# Reading a nanobody interface on a bacterial GIY-YIG protein

A tyrosine in a helix near the C-terminus stood out on this bacterial GIY-YIG domain-containing protein: the starting nanobody surrounded it with framework, CDR2 and CDR3 side chains. Every structure and binding effect here was computed, and nothing was measured.

Target: MDLWHVYILKCCDGTLYTGIAKDVVARVKKHNSGQGAKYTRGRLPVELLYTESVGPHGDALRREMEIKRMSAGKKRKLVYSG

Starting nanobody: EVQLQESGGGLVQAGGSLRLSCAASGRTFSLYDVGWFRQAPGKEREFVAEIISSGGRTYYADSVKGRFTISRDNAKNTVYLQMNSLKPEDTAVYYCAAKSPSEVNKTYWGQGTQVTVSS

Backbone model:
Amino acid sequence: MDLWHVYILKCCDGTLYTGIAKDVVARVKKHNSGQGAKYTRGRLPVELLYTESVGPHGDALRREMEIKRMSAGKKRKLVYSG
Amino acid sequence: EVQLQESGGGLVQAGGSLRLSCAASGRTFSLYDVGWFRQAPGKEREFVAEIISSGGRTYYADSVKGRFTISRDNAKNTVYLQMNSLKPEDTAVYYCAAKSPSEVNKTYWGQGTQVTVSS
């Protein structure tokens, strides 16, 4: 069974980016090298704030969507819950 | 290894003002993102405001925008929440919290300070 994680990054402008990965450390490195998402490429460097283990890829995608739908306040509450 | 202490809470009439302080000890507070949260009886803790370590950007919950101002004094290792135009709905225990980018999934919390707004 694949182990997927949801993660939240702080971008250089203080905004939050949500993504999924099997290897979060490697994914953050890819973002910071400019090889990540369009959103983060314009807002480097990024810092890892939050990770959450989910499990199967489909479950991680659903969790990612749930987090992306959160208000800014709810997302910040989640980041501080860790 | 940062220790947080809130102060400045109390009883105030609606329309009044209070300034909360969150003083840190143990480590340099300037490297931390700092947030204020509040919890009313029987409700979940909710986000109020945040000040980011880099650049000093601030974020506010919609319910407090225009009334509350978060600020930071790095020389005093202290973050403030200026609360103006207070409403009975602002009654809660207010907590400060700090996150370091080097400590993923680690949040330091203060003990809380009570704010009570009477009509």
């Amino acid at each position: 069974m694949d182990l997927w994680h949801v993660y939240i990054l702080k971008c250089c402008d203080g905004t939050l980016y949500t993504g999924i990965a099997k290897d979060v450390v490697a994914r953050v490195k890819k973002h910071n090298s400019g090889q990540g998402a369009k959103y983060t490429r314009g807002r480097l460097p990024v810092e890892l704030l939050y990770t959450e283990s989910v499990g199967p890829h489909g479950d991680a995608l659903r969790r990612e969507m749930e987090i992306k739908r959160m208000s800014a306040g709810k997302k910040r509450k989640l980041v501080y819950s860790g | 290894e940062v220790q947080l202490q809130e102060s400045g809470g109390g009883l105030v009439q609606a329309g009044g003002s209070l300034r909360l302080s969150c003083a840190a000890s143990g480590r340099t507070f300037s490297l931390y993102d700092v947030g204020w949260f509040r919890q009313a009886p029987g409700k979940e803790r909710e986000f109020v405001a945040e000040i980011i370590s880099s650049g000093g950007r601030t974020y506010y919950a919609d319910s407090v925008k225009g009334r509350f101002t978060i600020s930071r004094d790095n020389a005093k290792n202290t973050v403030y929440l200026q609360m103006n135009s207070l409403k009975p709905e602002d009654t809660a225990v207010y907590y400060c919290a700090a996150k370091s980018p080097s400590e993923v999934n680690k949040t330091y919390w203060g003990q809380g300070t009570q704010v009570t707004v009477s009509s």

Numbering is sequential along each chain, without an antibody scheme. That tyrosine was target Y80. Nearby, the binder's CDR3 lay along target strand residues E47 to T51, while CDR2 faced target K10, D13, G14 and R76. Each candidate was made from the best design so far, the parent sequence.

## K99E/N105Y

K99E/N105Y shifted predicted binding very unfavorably, leaving no reliable pose. In CDR3, binder K99 had rested on target V79 and Y80, and N105 had hydrogen-bonded to target L49 and T51. Reversing a charge or crowding the strand with a ring could each have been responsible.

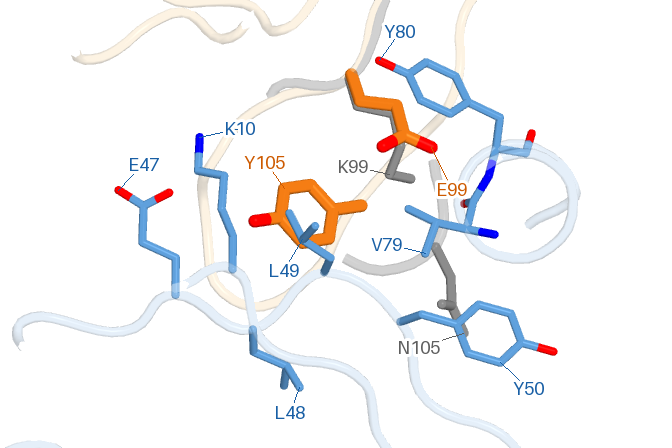
N105Y and K99E overlaid on the earlier pose near target L49, Y50 and Y80, with old side chains gray, new ones orange and target residues blue. Dashes in these pictures mark polar contacts in a single prediction; the discussion ignores those that don't recur across predictions.

## D33Y/S53Y/A98V/V104T

D33Y/S53Y/A98V/V104T was predicted to reduce affinity relative to the parent sequence. Binder Y33 traded the aspartate's salt bridge with target K10 for a hydrogen bond to target E47, while Y53 and V98 made no lasting contact. Binder T104 still touched target L48 and Y50 and added L49, though its hydroxyl may have suited those greasy neighbors poorly.

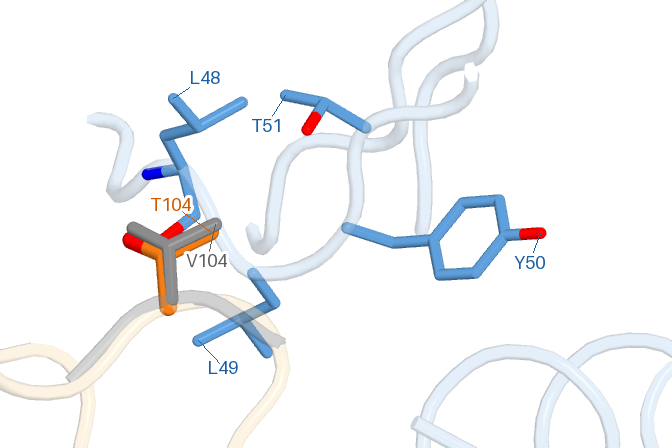
V104T beside target L48, L49 and Y50.

## V34G/K99Q

Once V34G/K99Q was made, the modelled interaction weakened. Binder Q99 reached target L49 and hydrogen-bonded to the V79 backbone, but binder N105 lost a hydrogen bond to target T51. Position 34 only grazed the target either way, so any cost of glycine may have come from loosening the nanobody itself.

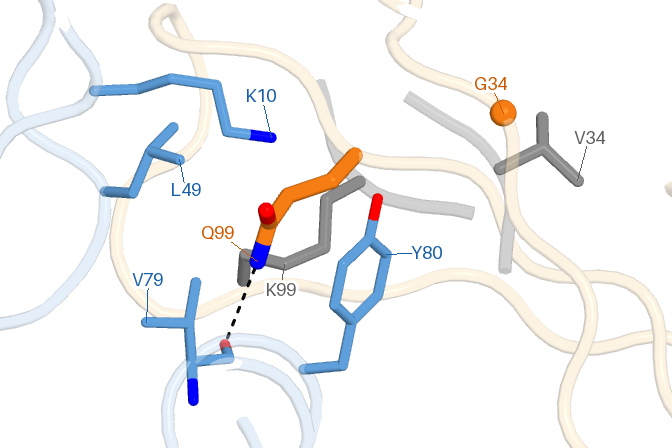
K99Q and V34G near target L49, V79 and Y80.

## Y59I/V104G/T107L

Y59I/V104G/T107L seemed, in the model, to diminish affinity greatly. Binder I59 lost the tyrosine's hydrogen bonds to the target D13 and G14 backbone, and L107 could not keep threonine's bond to the target Y80 backbone. Binder G104 lost hold of the target, and neighboring N105 lost its backbone pairing with target L49, suggesting that CDR3 had loosened from the strand.

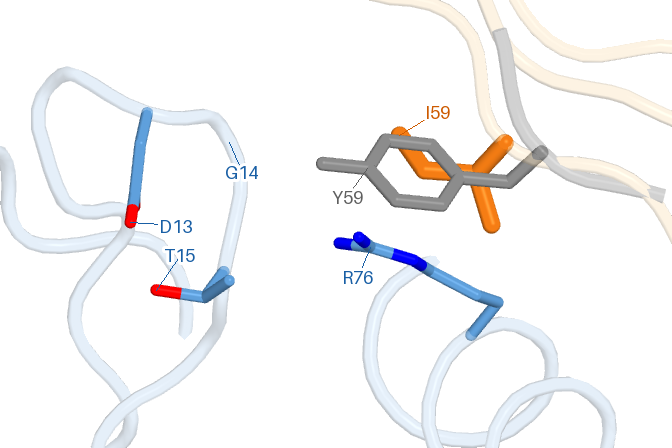
Y59I near target D13, G14 and R76.

## G55N/Y59W/T107S

Next to the parent sequence, the G55N/Y59W/T107S variant was predicted to bind better, and it was carried forward. Binder W59 lay against target G14, T15 and R76 without tyrosine's hydrogen bonds, so those were apparently dispensable. Binder S107 kept a hydroxyl and the bond to the target Y80 backbone, while N55 brushed the target loop at C12 to G14. No replacement could be credited alone.

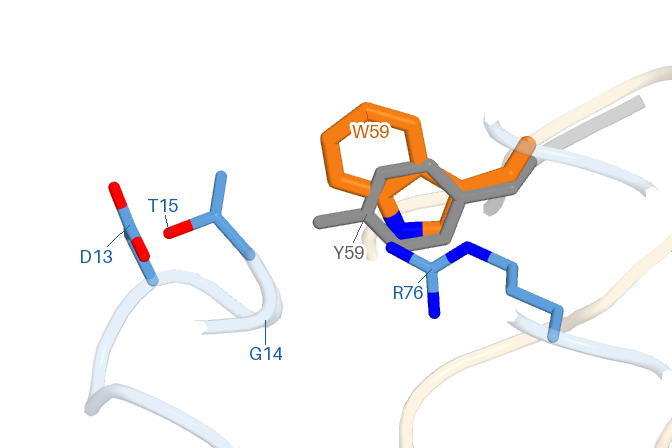
Y59W against target G14, T15 and R76.

## A98T/V104W

Carrying A98T/V104W, the binder was expected to bind far worse than the parent sequence. Position 98 stayed marginal. Binder W104 touched target L48, L49 and T51 but gave up Y50, and N105 again lost its pairing with target L49. The bulky indole plausibly pushed the backbones apart.

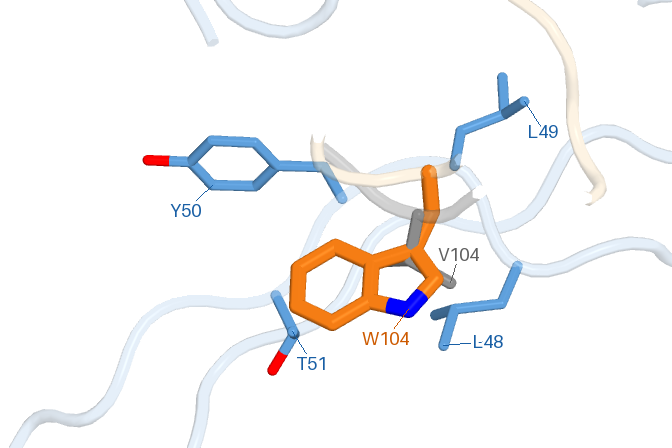
V104W along target L48 to T51.

## S54R/K99V

S54R/K99V shifted predicted binding favorably and became the parent sequence. Binder S54 had only skimmed target C12, whereas R54 reached C12 and P45 and formed a salt bridge with target E47. Binder V99 gave up lysine's hydrogen bond to target L49 but kept nonpolar contact with L49 and Y80. Binder E50 also gained a salt bridge with target K10. Both the new charge pairing and the compact hydrophobe plausibly helped.

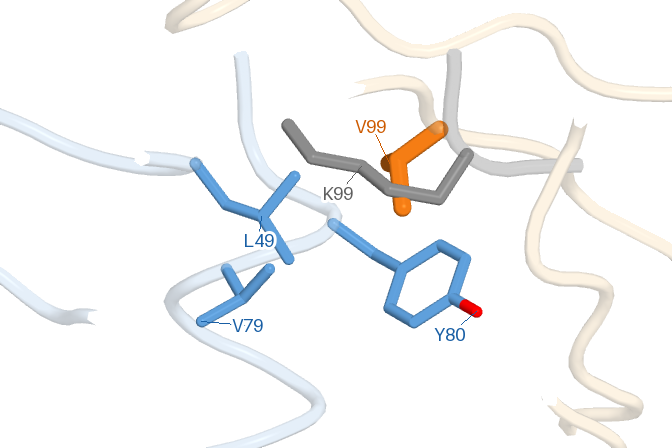
K99V beside target L49, V79 and Y80.

## R57L/N105V

R57L/N105V was predicted to lower affinity. Binder L57 still touched target D13 but lost arginine's hydrogen bond to its backbone. Binder V105 made only glancing contacts where asparagine had bonded to target L49 and T51. Valine has no amide to offer T51, a likely part of the cost.

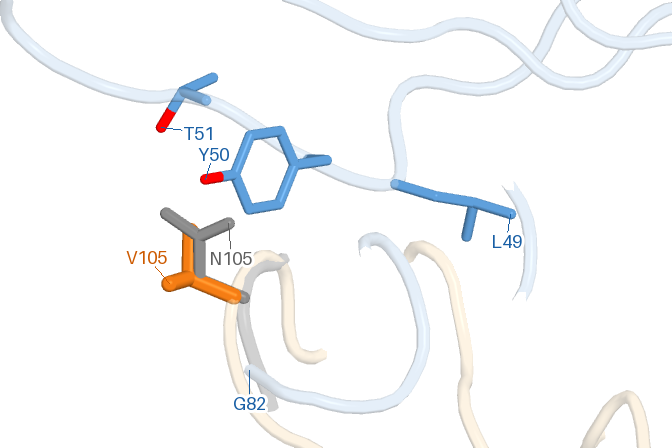
N105V near target L49, Y50 and T51.

## G35F/W59S/A97V/S107L

With G35F/W59S/A97V/S107L in place, the computed interaction was badly undermined, and no dependable pose emerged. Binder G35, A97 and S107 had all contacted target Y80, so enlarging them together probably overfilled its pocket. Serine at binder 59 also offered less surface to target G14 and R76.

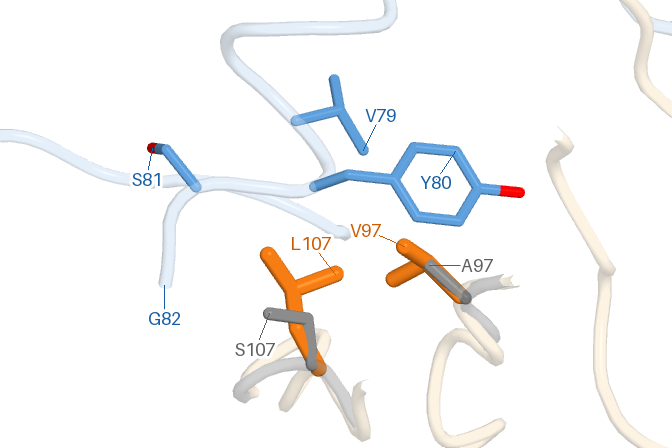
S107L and A97V overlaid on the earlier pose near target Y80 and G82.

## I52L/S53A/W59P/S100T

I52L/S53A/W59P/S100T seemed to enhance predicted affinity and was adopted as the parent sequence. Binder L52 kept target K10 and added G14. Binder P59 held target G14 and R76 while giving up T15, so a large aromatic was evidently unnecessary there. Binder A53 and T100 scarcely engaged the target, and these small contact changes did not clearly explain the gain.

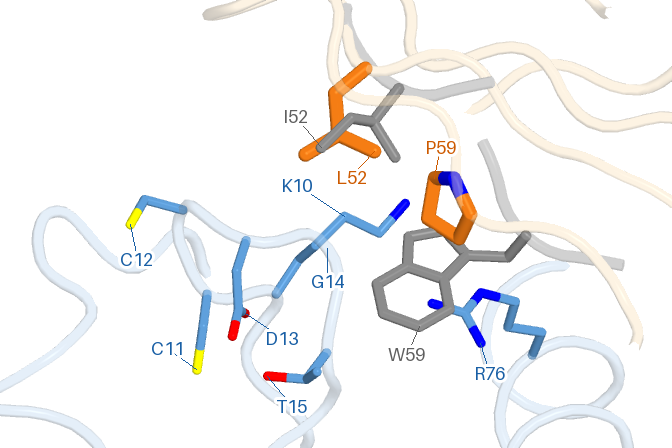
W59P and I52L near target K10, G14 and R76.

## L52M/A98R/P101R/V104P

Beside the parent sequence, L52M/A98R/P101R/V104P bound far worse in the prediction. Binder M52 kept leucine's partners, and R98 remained peripheral. Binder R101 gained a salt bridge with target E47 but lost L49, while P104 lost target Y50 and S107 lost its bond to target G82. Moving a proline within CDR3 may have distorted the loop more than a salt bridge could repay.

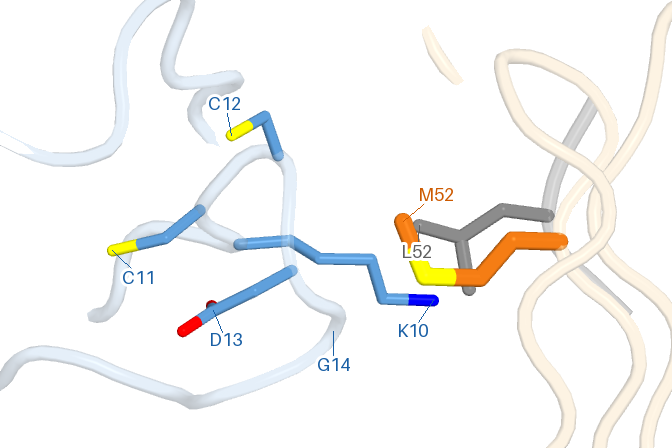
L52M near target K10 and G14.

## L52F/R54G/A97G

Carrying L52F/R54G/A97G, the binder was predicted to bind worse. Binder F52 touched the same residues as leucine, but G54 abandoned target P45 and E47, and G97 only grazed target Y80. Binder E50 also lost its salt bridge with target K10. Stripping away useful side chains was the simplest explanation.

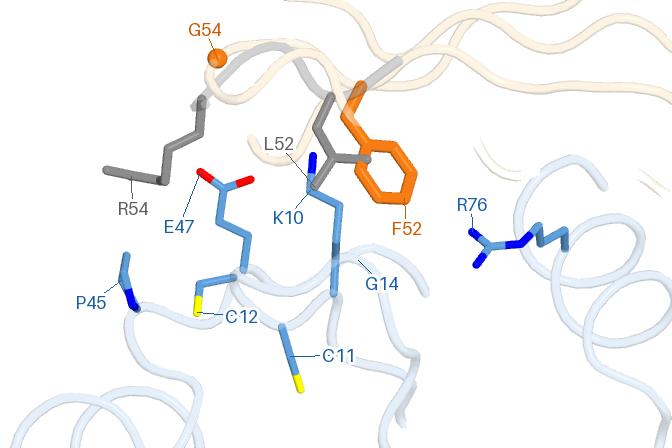
L52F and R54G near target K10, G14, P45 and E47.

## G35L/L52P/A97L/S107L

G35L/L52P/A97L/S107L moved predicted binding sharply in the unfavorable direction, and the pose shifted. The new binder leucines all touched target Y80, but the hydrogen bonds from positions 35 and 107 were gone. Binder P52 lost target K10 and G14, and framework F37 left target R76 and K77. Added bulk around the tyrosine probably displaced the nanobody.

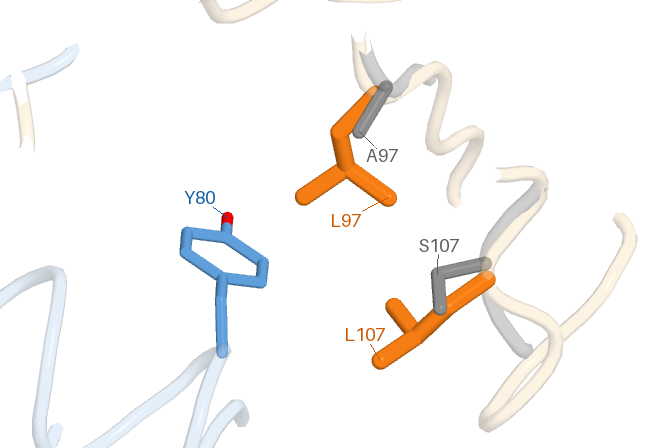
S107L and A97L at target Y80, with the old binder overlaid on the new pose.

## A97V/N105R

A97V/N105R was predicted to reduce affinity greatly and gave no trustworthy pose. Valine may have crowded target Y80 where binder A97 had fitted, and arginine was probably too long to reproduce binder N105's close bonding with target T51.

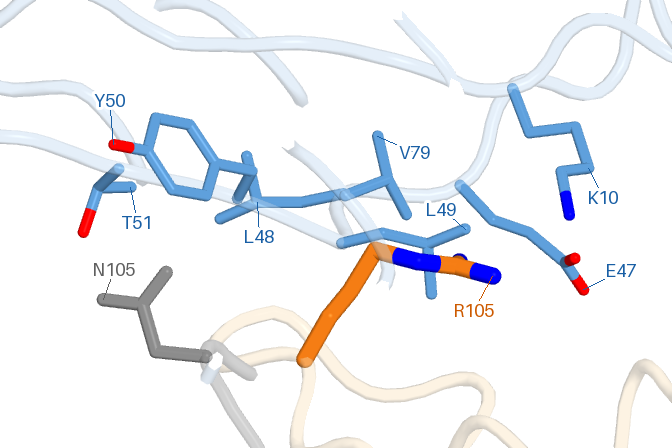
N105R overlaid on the earlier pose near target L49, Y50 and T51.

## R54Y/R57K/S107Y

Once R54Y/R57K/S107Y was made, the modelled interaction was much weaker. Binder Y54 kept target P45 but lost the E47 salt bridge, while K57 still touched target D13. Binder Y107 spread over target V79 to G82 without serine's hydrogen bonds, and framework R45 lost its bond to target K77. Broader contact apparently could not replace those polar links.

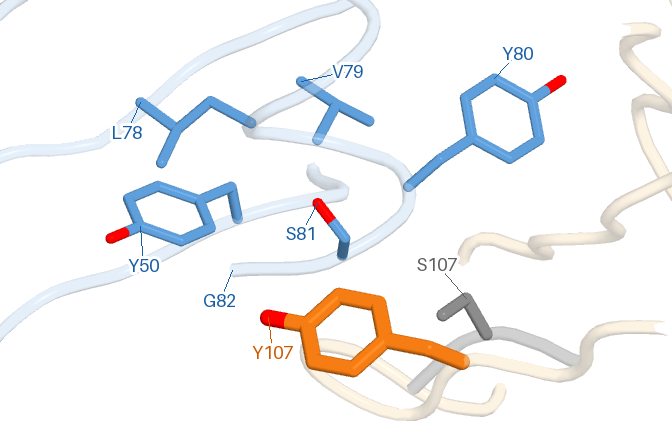
S107Y beside target V79, Y80, S81 and G82.

## V34M/E50Q/R54K/V99F

V34M/E50Q/R54K/V99F appeared to diminish computed affinity severely, with no convincing pose. Binder E50 had paired with target K10 and R76 and hydrogen-bonded to Y80, and neutral glutamine could not form the salt bridges. Binder F99 may also have crowded target L49 and Y80. The effects of M34 and the shorter K54 could not be separated out.

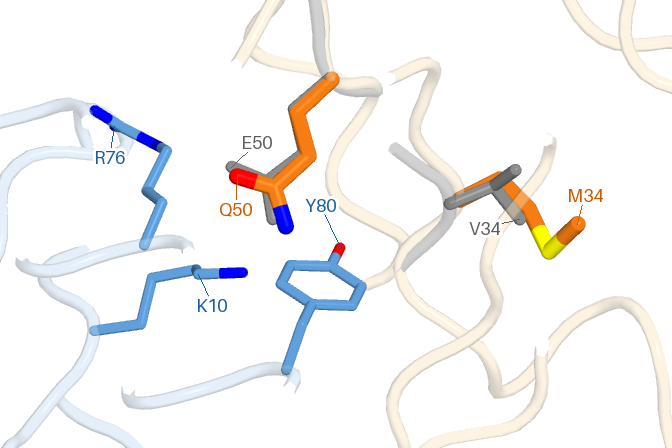
E50Q and V34M overlaid on the earlier pose near target K10, R76 and Y80.

## E50M/L52T/V104N/N105Y

Against the parent sequence, E50M/L52T/V104N/N105Y was predicted to bind far worse, and no pose was credible. Binder M50 removed the charge facing target K10 and R76, and T52 shortened a neighboring side chain. Along the target strand, binder N104 and Y105 replaced a hydrophobe and a hydrogen-bonding amide, so both sides of the interface were probably disturbed.

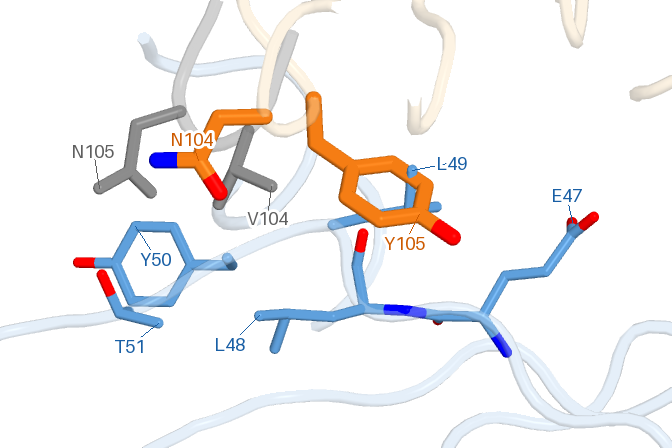
N105Y and V104N overlaid on the earlier pose along target L48 to T51.

## The resulting design

The best design came from the I52L/S53A/W59P/S100T candidate and also carried S54R, G55N, K99V and T107S. It was predicted to bind far better than the start, with a confidently modelled interface.

Final nanobody: EVQLQESGGGLVQAGGSLRLSCAASGRTFSLYDVGWFRQAPGKEREFVAEILARNGRTPYADSVKGRFTISRDNAKNTVYLQMNSLKPEDTAVYYCAAVTPSEVNKSYWGQGTQVTVSS

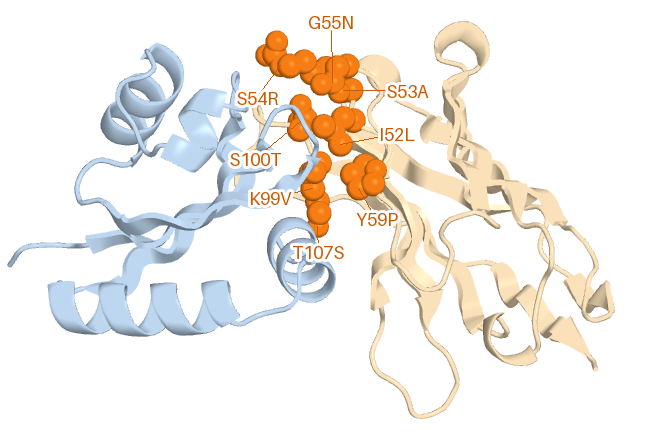
The final complex, with the target pale blue, the binder pale orange and side chains that differ from the start as orange spheres.

## What this target wanted

Every candidate combined replacements, so these preferences are inferences. Around target Y80, the predictions favored a snug pocket: binder G35, A97 and V99, a small hydroxyl at 107, and framework F37 and W109. Every candidate that enlarged 35, 97 or 107 fared far worse.

Along the target strand, they favored binder V104 against L48 to Y50, and N105 bonding to L49 and T51. No candidate that changed either improved.

Among charges, they favored binder E50 between target K10 and R76, D33 beside target K10, and R54 reaching target E47. Binder E44, R45 and F47, which held the target helix, went untested. Binder 52 suited leucine, while 59 accepted rings as different as tryptophan and proline.

The predictions argued against crowding target Y80, neutralizing binder E50, or trading CDR3's hydrogen bonds with the target strand and C-terminus for bulk.